# Replacing residues in an antibody against a UPF0175 family protein

Our target is a bacterial UPF0175 family protein.

Target sequence: MMKTANISYKIPNYLLTTLNLDREEFSKQSRLFTAIQLFKEHKLSSGQAANIAGIDKYTFWMELGKHGIPLINYEPSELMDELKQFKK

Starting antibody Fv, with heavy (H:) and light (L:) chains each numbered sequentially: VH: QVQLQQSGAELAKPGASVNLSCKASGYTFIDYFMHWVKQRPGQGLEWIGYILPGPGYTSYNQQFKDKATLTADKSSSTAYMQLSRLTYEDSSVYYCARIAVLGMPYPFAMDVWGTGTTVTVSS VL: DVLMTQIPLSLPVSLGDQASISCRSSQNLLTLFGVNLLEWYLQKPGQSPKLLIYKASNRFSGVPDRFSGSGSGTDFTLKISRVEAEDLGVYYCFQDRHTPATFGSGTKLEIK

Folding the sequences together gives this model.
């Protein structure tokens, strides 16, 4: 089991209307935004970034693709080893 | 040349199961998600779910979670969909379609579709 | 589920006409990353669907430049500047922004 921390903060309610997002969608997108940025900055692996986003690693790979972020440009040699394992 | 060749038409009785296949060629099978789509005669398209063939990871439209089971065989570059407990409403054409995983110059959309498999459920 | 509404359901044209197809989403398809996760597909009679446009406005490789996609958020349009015989069939919009992914109802482009 992994220990977790709760992260919460307040934002002005009118900004959700400005962005045309409800609270749940804002949370999902902000978590994804943070995860993708940490992944692109080489701070986290794709699996670790997926944990920040609150989604499965392979779902995170799907999200990267949707936003035009090539997995191979940011995942170091560990990804190449994983892909070799699947290609066996 | 990239191709997704689907298995031939299926005729089945209510309550039975069928297995549909989608054989990939001309590209690296594990580099793509494989999606499945249903089209009832004269009606629109419904997304069923996808599989990532390497790890076997699946994600389903909740409407199909108890109907469809997606698998893949890496050694034969073939994706499979089992449809269980068939009813007349399962009579449709079923397509497979790929989407790139690695974000190469591909559009990250269903750029290649299979030939389609017609399933007819009849007494 | 995100409802994708296409207008019109049937679009009779003469060859050489301009055609315009609308797709409206019940939810916003523009992400905070500035990407509209909306695609257009054409299904010709007796064939599998084929990708035309992805991310609302990008033509897929090999798609003629008479096809163009536009719009953002909830309202999207596919235009065909000069309809040719090979353009006839059913056009579907598709969103993959929200799970489950959903298709529009379809627009049949047909000869008058």
């Amino acid at each position: 089991m992994m220990k977790t921390a709760n992260i919460s903060y307040k934002i002005p309610n009118y900004l959700l209307t400005t962005l045309n997002l409800d609270r749940e969608e804002f949370s999902k997108q902000s978590r994804l935004f943070t995860a993708i940025q940490l992944f692109k900055e080489h701070k986290l692996s794709s699996g670790q970034a997926a944990n920040i986003a609150g989604i499965d690693k392979y779902t995170f790979w799907m999200e990267l693709g949707k936003h035009g972020i090539p997995l191979i440009n940011y995942e170091p040699s560990e990804l190449m080893d994983e892909l070799k394992q699947f290609k066996k | 040349q990239v191709q997704l060749q689907q298995s031939g038409a299926e005729l089945a009785k209510p309550g039975a199961s069928v297995n549909l296949s989608c054989k990939a060629s001309g590209y690296t099978f594990i580099d793509y998600f494989m999606h499945w789509v249903k089209q009832r005669p004269g009606q629109g398209l419904e997304w069923i779910g996808y599989i990532l063939p390497g790890p076997g990871y699946t994600s389903y439209n909740q409407q199909f979670k108890d109907k469809a089971t997606l698998t893949a065989d890496k050694s034969s570059s073939t994706a499979y969909m089992q449809l269980s407990r068939l009813t007349y409403e399962d009579s449709s054409v079923y397509y497979c379609a790929r989407i790139a995983v690695l974000g190469m110059p591909y559009p990250f959309a269903m750029d290649v579709w299979g030939t389609g498999t017609t399933v007819t459920v009849s007494s | 589920d995100v409802l994708m509404t296409q207008i019109p359901l049937s679009l009779p044209v003469s060859l050489g006409d301009q055609a315009s197809i609308s797709c409206r989403s019940s939810q916003n398809l523009l992400t905070l990353f500035g990407v509209n996760l909306l695609e257009w597909y054409l299904q010709k009679p007796g064939q599998s669907p084929k990708l035309l446009i992805y991310k609302a406005s990008n033509r897929f490789s090999g798609v003629p430049d008479r096809f163009s996609g536009s719009g953002s958020g909830t309202d999207f349009t596919l235009k065909i500047s000069r309809v040719e015989a090979e353009d006839l069939g059913v056009y579907y919009c598709f969103q993959d922004r929200h799970t489950p992914a959903t298709f529009g109802s379809g627009t049949k482009l047909e000869i008058k």

Every structure and outcome here comes from computed predictions of the interface, and no affinity has been measured.

## Round 1

We begin with H:G54N, H:F108L, L:N28S and L:T31I. H:Phe108 rests against the target's Met62, Gly65 and Lys66, and L:Thr31 against His67. H:Gly54 only grazes Phe86, as L:Asn28 does Leu19 and Asn20.

The result is a large predicted loss, so we keep the start as our working design. The variant has no reliable placement on the target. Losing the ring at H:108 may matter, but we cannot separate the replacements.

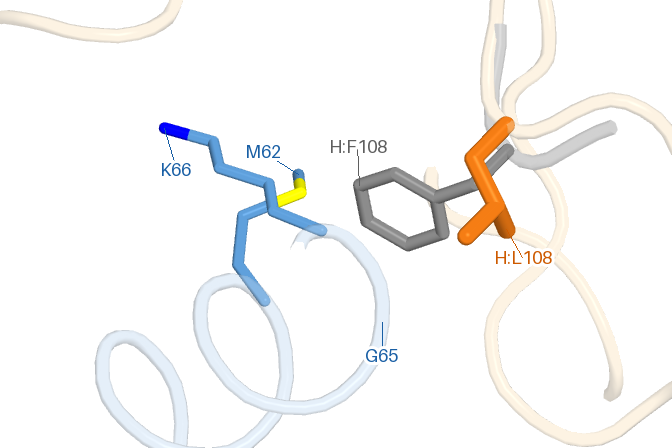
H:F108L beside Met62, Gly65 and Lys66, with the old side chain gray, the new one orange and target residues blue. Each close-up shows one of several predicted models, with close polar atoms joined by dashes; a bond that most other predictions lack is treated as absent in the text.

## Round 2

Next come H:I30D, H:F33V, L:L32K and L:K55D. H:Ile30 touches Phe86 and Lys87, H:Phe33 meets Met62, and L:Lys55 skims Gly65 through Gly68. L:Leu32 contacts Leu21 and Gln29, its backbone hydrogen-bonding to the latter.

This set is predicted to be very harmful, and we drop it. The pose becomes uncertain, plausibly because charges now occupy positions that supplied hydrophobic contact.

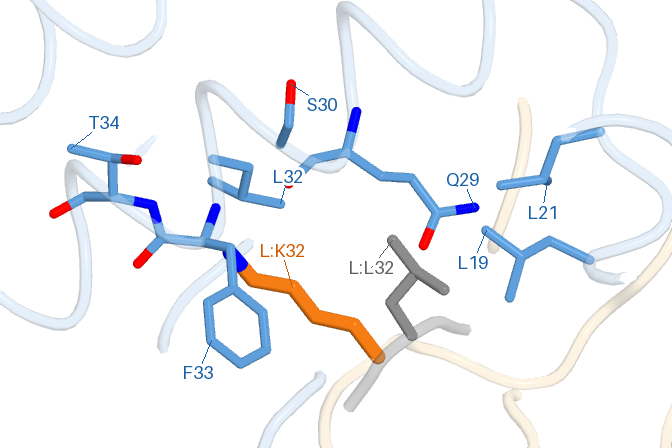
L:L32K, laid onto the earlier pose, near Leu21, Gln29 and Phe33.

## Round 3

Now consider H:Y50W, H:F108Y, L:T31F and L:F33Q. H:Tyr50 and H:Phe108 share Met62, while L:Thr31 touches His67. L:Phe33 lies against the target's Leu32, Phe33, Ile36 and His67.

Together they are predicted to diminish binding, and the working design stands. With no dependable pose we can only infer, but polar glutamine seems ill suited to that largely hydrophobic patch.

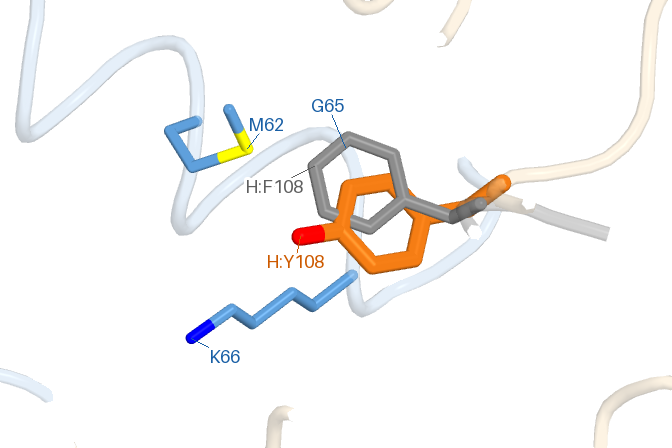
H:F108Y with Met62, Gly65 and Lys66.

## Round 4

We try H:Y57D, H:F108Y, L:T31L and L:L32K. H:Tyr57 contacts Asp56 and Tyr58 and hydrogen-bonds to Thr59. The others sit, respectively, by Met62, His67 and Leu21.

A large predicted loss rules this out. Again the model cannot settle on a pose. Aspartate might be repelled by Asp56, and lysine at L:32 is again a suspect.

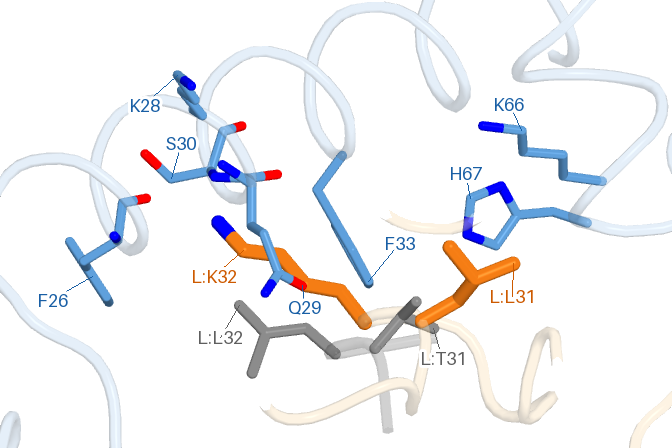
L:L32K and L:T31L, overlaid on the earlier pose, near Phe26, Gln29, Phe33 and His67.

## Round 5

Here we make H:L52I and H:G103H. H:Leu52 leans on Tyr58 and Trp61, while H:Gly103 brushes Pro70.

The pair is predicted to be harmless but no improvement, so we keep neither. Isoleucine holds Tyr58 and loses Trp61, and histidine just reaches Ile72. Elsewhere H:Tyr57 gains a hydrogen bond to Asp56 and L:Leu32 reaches Leu19, so the changes may cancel.

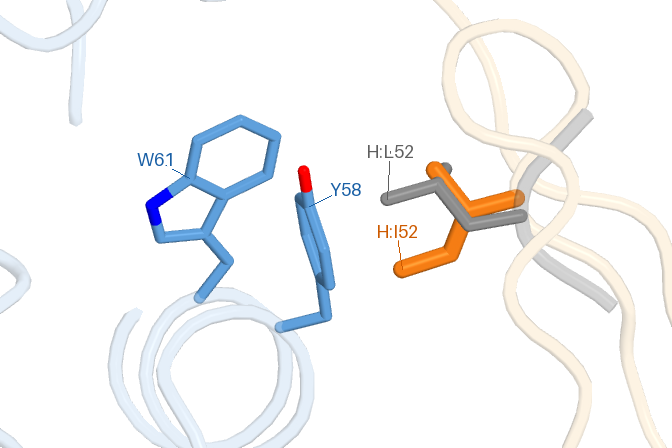
H:L52I beside Tyr58 and Trp61.

## Round 6

Take H:D31N, H:F33D, H:Y57H and L:T31G. H:Asp31 has no consistent partner, H:Phe33 touches Met62, H:Tyr57 spans Asp56, Tyr58 and Thr59, and L:Thr31 meets His67.

Predicted binding is essentially unchanged, and the working design stays. Aspartate still touches Met62, histidine keeps only Tyr58, and contacts with Trp61 fall away. Perhaps L:Leu32 compensates: it gains the target's Leu32 and Phe33, plus a backbone hydrogen bond to His67.

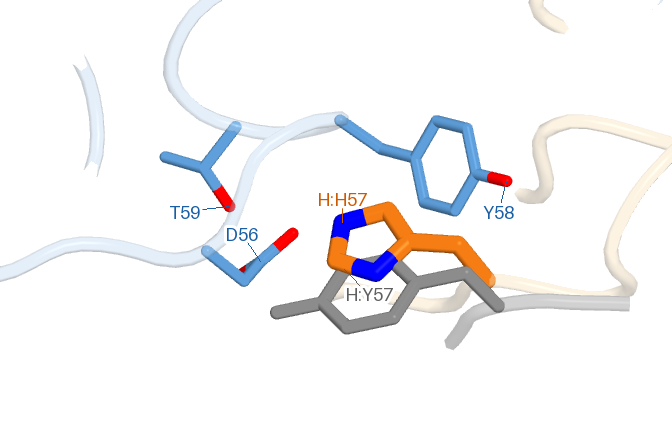
H:Y57H with Asp56, Tyr58 and Thr59.

## Round 7

We pair H:Y57H with L:L32F. The tyrosine has its hydrogen bond to Thr59 and contacts with Asp56 and Tyr58, and the leucine sits against Leu21 and Gln29.

We get a predicted gain, and this becomes the working design. L:Phe32 spreads across Leu21, Phe26, Gln29, Ser30 and Phe33, and L:Thr31 now hydrogen-bonds to His67. H:His57 retains only Tyr58. A broad ring filling a partly aromatic site is the likely explanation, though neither replacement is tested alone.

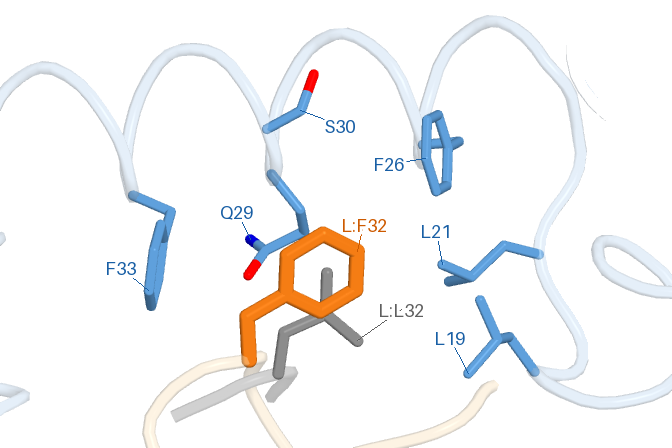
L:L32F among Leu21, Phe26, Gln29, Ser30 and Phe33.

## Round 8

This round brings H:G103H, H:F108N, L:L37Y and L:D96G. H:Gly103 is near Pro70, and the other three all touch Lys66. L:Asp96 also makes a salt bridge and a backbone hydrogen bond to it.

The combination is predicted to diminish binding sharply, and we discard it. No trustworthy pose emerges. Removing both a ring and a negative charge probably disrupts the cradle around Lys66.

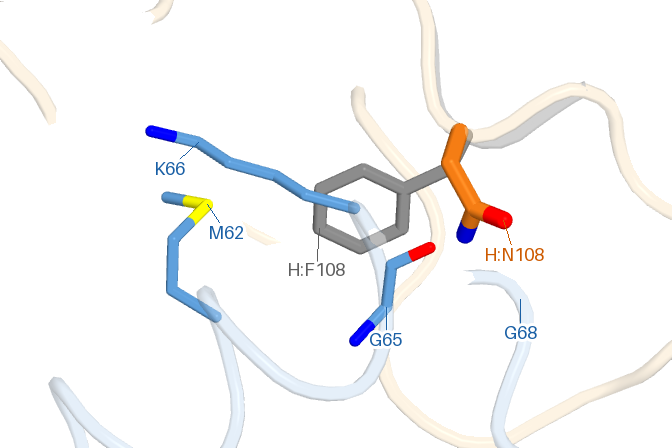
H:F108N near Met62, Gly65, Lys66 and Gly68.

## Round 9

We turn to H:G103L and L:L37F. The glycine makes glancing contact with Pro70, and L:Leu37 lies against Lys66.

These are predicted to be harmful, so we leave them behind. H:Leu103 finds no lasting partner. L:Phe37 reaches both Lys66 and His67, but L:Thr31 loses its hydrogen bond to His67 and L:Asp96 its close packing with Lys66. The larger ring may crowd its neighbors.

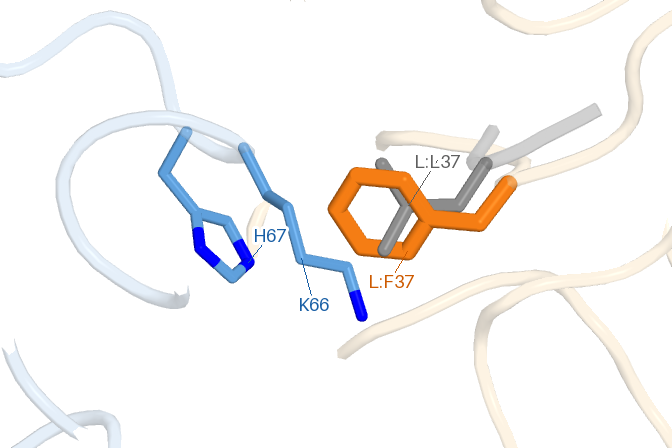
L:L37F beside Lys66 and His67.

## Round 10

Next are H:D31F, H:G54Y, H:G103L and L:F32N. The heavy-chain residues lightly touch Leu83, Phe86 and Pro70, respectively, while L:Phe32 fills the site between Leu21 and Phe33.

The predicted loss is large, and the working design holds. The complex cannot be modelled with confidence. Small, polar asparagine probably cannot stand in for the ring, and the added heavy-chain bulk may also interfere.

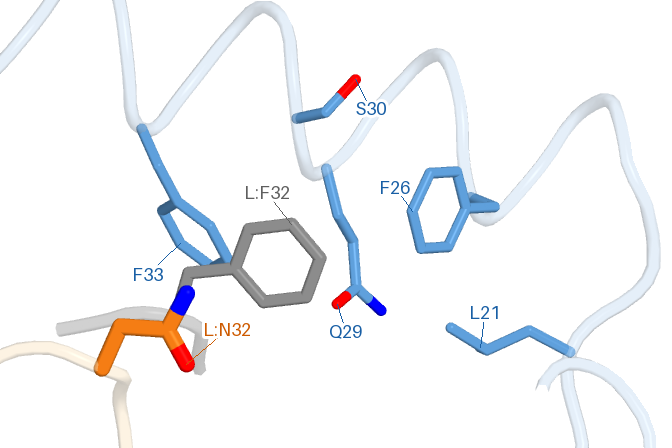
L:F32N with Leu21, Phe26, Gln29, Ser30 and Phe33.

## Round 11

Now we make H:F33W, H:V101F, H:G103N and L:R97K. H:Phe33 touches Met62, H:Val101 touches Trp61, and H:Gly103 grazes Pro70. L:Arg97 forms a salt bridge with Glu25 and a hydrogen bond with Gln29.

The set is predicted to boost binding, and we carry it all forward. H:Trp33 spans Tyr58, Trp61 and Met62, H:Phe101 stays on Trp61, and H:Leu102 picks up Leu83. H:Asn103 has no steady partner, and L:Lys97 merely rests against Gln29. Greater aromatic coverage may outweigh the lost polar bonds.

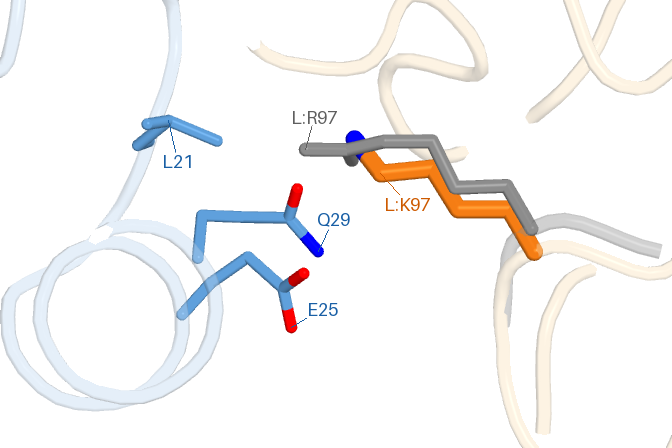
L:R97K near Leu21, Glu25 and Gln29.

## Round 12

Consider H:F101V, H:M104A, H:Y106I and L:F32L. H:Phe101 meets Trp61, H:Met104 covers Gly65 and Pro70, and H:Tyr106 has no regular contact. L:Phe32 occupies its site by Phe26.

This is predicted to be harmful and is not kept. Valine still touches Trp61, but alanine lets go of the target. L:Leu32 holds only Gln29, and neighboring contacts with His67 disappear. The smaller side chains probably leave too much surface uncovered.

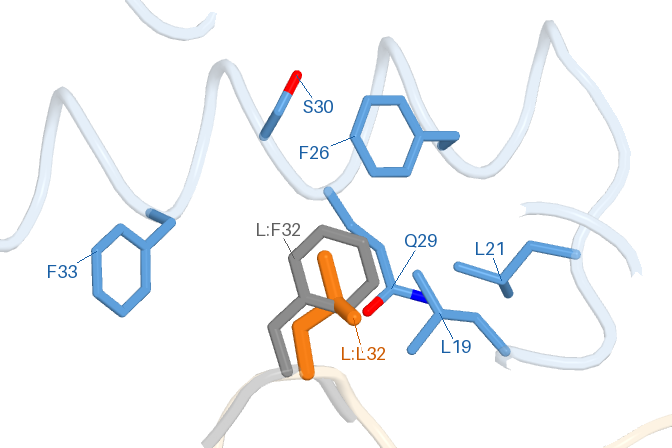
L:F32L near Leu21, Phe26, Gln29 and Phe33.

## Round 13

H:W33F, H:H57Y, H:F101V and L:F32L each restore a starting residue. Currently H:Trp33 spans Tyr58, Trp61 and Met62, H:His57 touches Tyr58, H:Phe101 touches Trp61, and L:Phe32 reaches from Leu21 to Phe33.

We see a large predicted loss and retain the working design. H:Phe33 keeps only Met62, and L:Leu32 only Gln29. H:Tyr57 recovers its hydrogen bond to Thr59, but that apparently cannot repay the lost ring contacts.

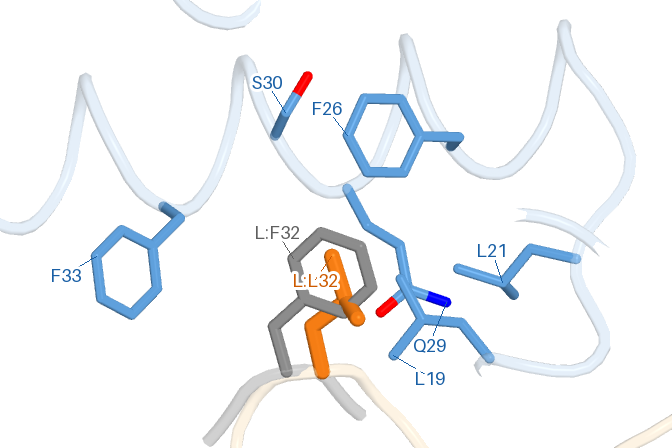
L:F32L with Leu19, Leu21, Phe26, Gln29, Ser30 and Phe33.

## Round 14

We test H:W33T, H:F101R, L:F33L and L:D96S. Both heavy-chain rings touch Trp61, with H:Trp33 also on Tyr58 and Met62. L:Phe33 contacts the target's Phe33, Ile36 and His67, and L:Asp96 hydrogen-bonds through its backbone to Lys66.

They are predicted to diminish binding greatly, so none survives. The light-chain replacements preserve those contacts, and arginine still reaches Trp61. Threonine, however, keeps only Met62, and H:Leu102 loses Leu83. Weaker hydrophobic coverage is a plausible cause, as is removing the negative charge near Lys66.

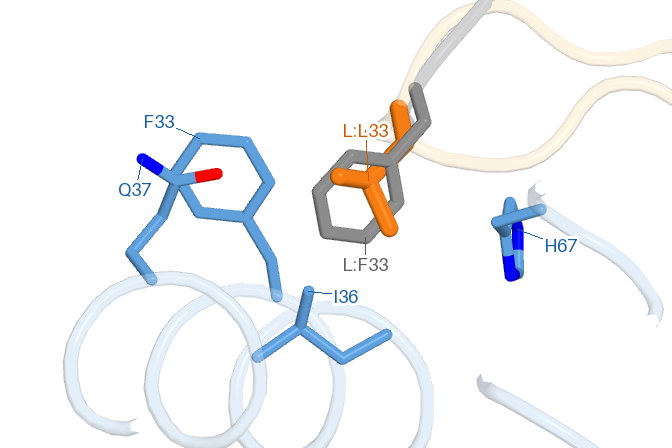
L:F33L beside the target's Phe33, Ile36, Gln37 and His67.

## Round 15

Here the replacements are H:L52N and H:L102R. H:Leu52 rests on Tyr58, and H:Leu102 on Leu79 and Leu83.

The outcome is a predicted loss, and we keep both leucines. Asparagine hardly reaches Tyr58, while arginine leaves its hydrophobic partners for Gly65. Both sites seem to prefer nonpolar side chains.

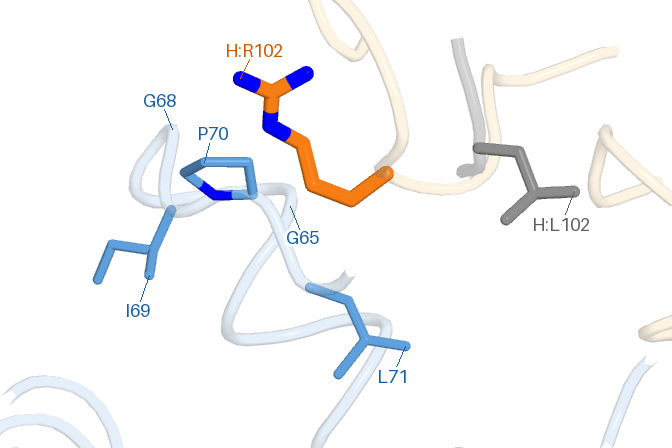
H:L102R near Gly65, Gly68 and Pro70, with the old binder laid onto the new pose.

## Round 16

We combine H:I30T, H:Y106I, H:F108Y and L:F33L. H:Ile30 touches Phe86 and Lys87, and H:Tyr106 has no steady partner. H:Phe108 covers Met62, Gly65 and Lys66, while L:Phe33 meets the target's Phe33, Ile36 and His67.

The combination is predicted to be helpful and becomes our working design. H:Tyr108 and L:Leu33 keep their predecessors' partners, H:Thr30 keeps only Phe86, and H:Ile106 makes no lasting contact. H:Leu52 gains Phe86 and L:Phe32 a backbone hydrogen bond to Gln29, while H:Trp33 loses Trp61. These small shifts do not clearly explain the gain. Notice that three of these replacements appeared in losing sets, so a set's outcome need not apply to each member.

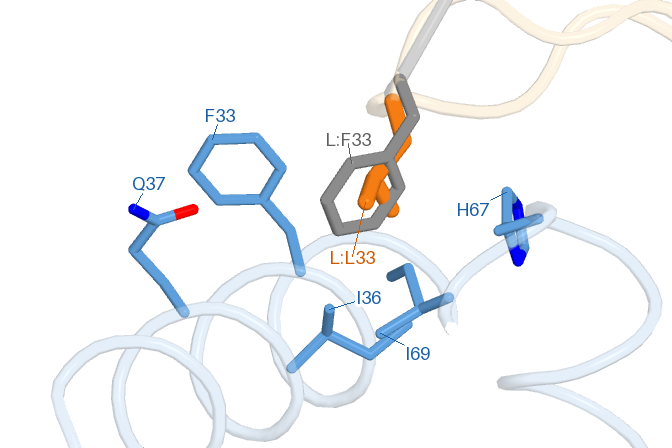
L:F33L among the target's Phe33, Ile36, Gln37, His67 and Ile69.

## Round 17

Now take H:T30I, H:W33Y, L:V35T and L:D96Q. H:Thr30 touches Phe86, H:Trp33 covers Tyr58 and Met62, and L:Val35 meets His67. L:Asp96 has a salt bridge and a backbone hydrogen bond to Lys66.

This set is predicted to be very harmful, and we drop it. Isoleucine regains Lys87, and tyrosine trades packing against Tyr58 for a hydrogen bond to its backbone. Threonine only skims Lys66 and His67, and glutamine keeps the backbone bond without the salt bridge. The lost packing and charge pairing may both contribute.

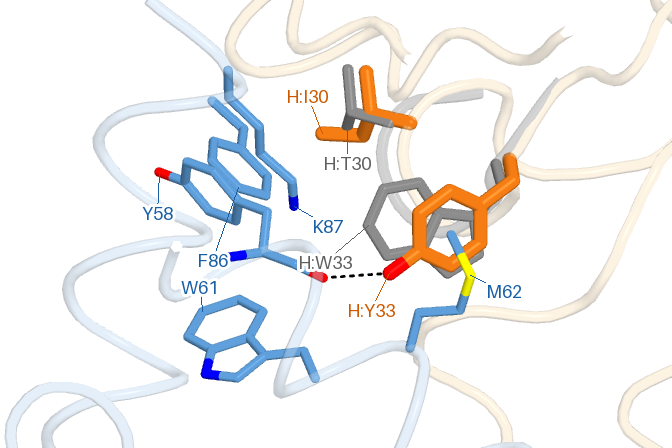
H:W33Y and H:T30I with Tyr58, Trp61, Met62, Phe86 and Lys87.

## What this target wants from a binder

The best design comes from round 16 and carries the replacements of rounds 7, 11 and 16. It shows a large predicted gain over the start, with a confidently modelled interface.

Final sequence: VH: QVQLQQSGAELAKPGASVNLSCKASGYTFTDYWMHWVKQRPGQGLEWIGYILPGPGHTSYNQQFKDKATLTADKSSSTAYMQLSRLTYEDSSVYYCARIAFLNMPIPYAMDVWGTGTTVTVSS VL: DVLMTQIPLSLPVSLGDQASISCRSSQNLLTFLGVNLLEWYLQKPGQSPKLLIYKASNRFSGVPDRFSGSGSGTDFTLKISRVEAEDLGVYYCFQDKHTPATFGSGTKLEIK

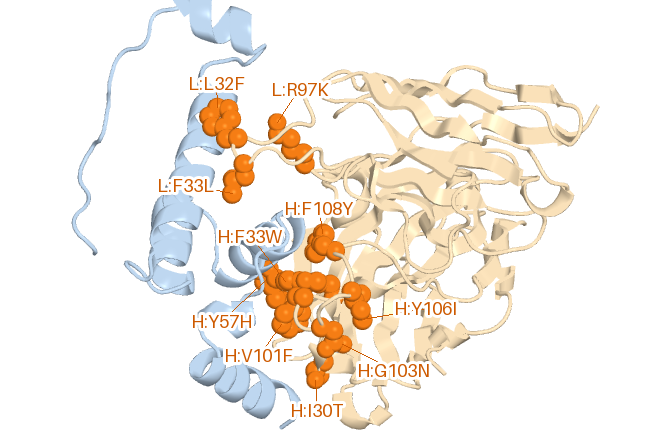
The final complex, with the target pale blue, the binder pale orange and side chains that differ from the start as orange spheres.

Because the replacements come in groups, preferences at single positions remain inferences. The predictions favor broad aromatic contact: phenylalanine at L:32 among Leu21, Phe26 and Phe33, tryptophan at H:33 over Tyr58 and Met62, and phenylalanine at H:101 against Trp61. At H:108, tyrosine or phenylalanine covers Met62, Gly65 and Lys66.

Around these rings, they favor nonpolar side chains: leucine at H:52 for Tyr58 and Phe86, leucine at H:102 for Leu79 and Leu83, methionine at H:104 for Pro70, and leucine or phenylalanine at L:33 for the target's Phe33 and Ile36. Near Lys66 and His67, they favor keeping the charge of L:Asp96, the hydrogen bond of L:Thr31, and the modest size of L:Val35 and L:Leu37.

The predictions disfavor small or charged residues at L:32, polar ones in the nonpolar sites, and extra bulk at L:37. They also suggest that some polar bonds can be spared, since the design improves while giving up those to Thr59 and Glu25.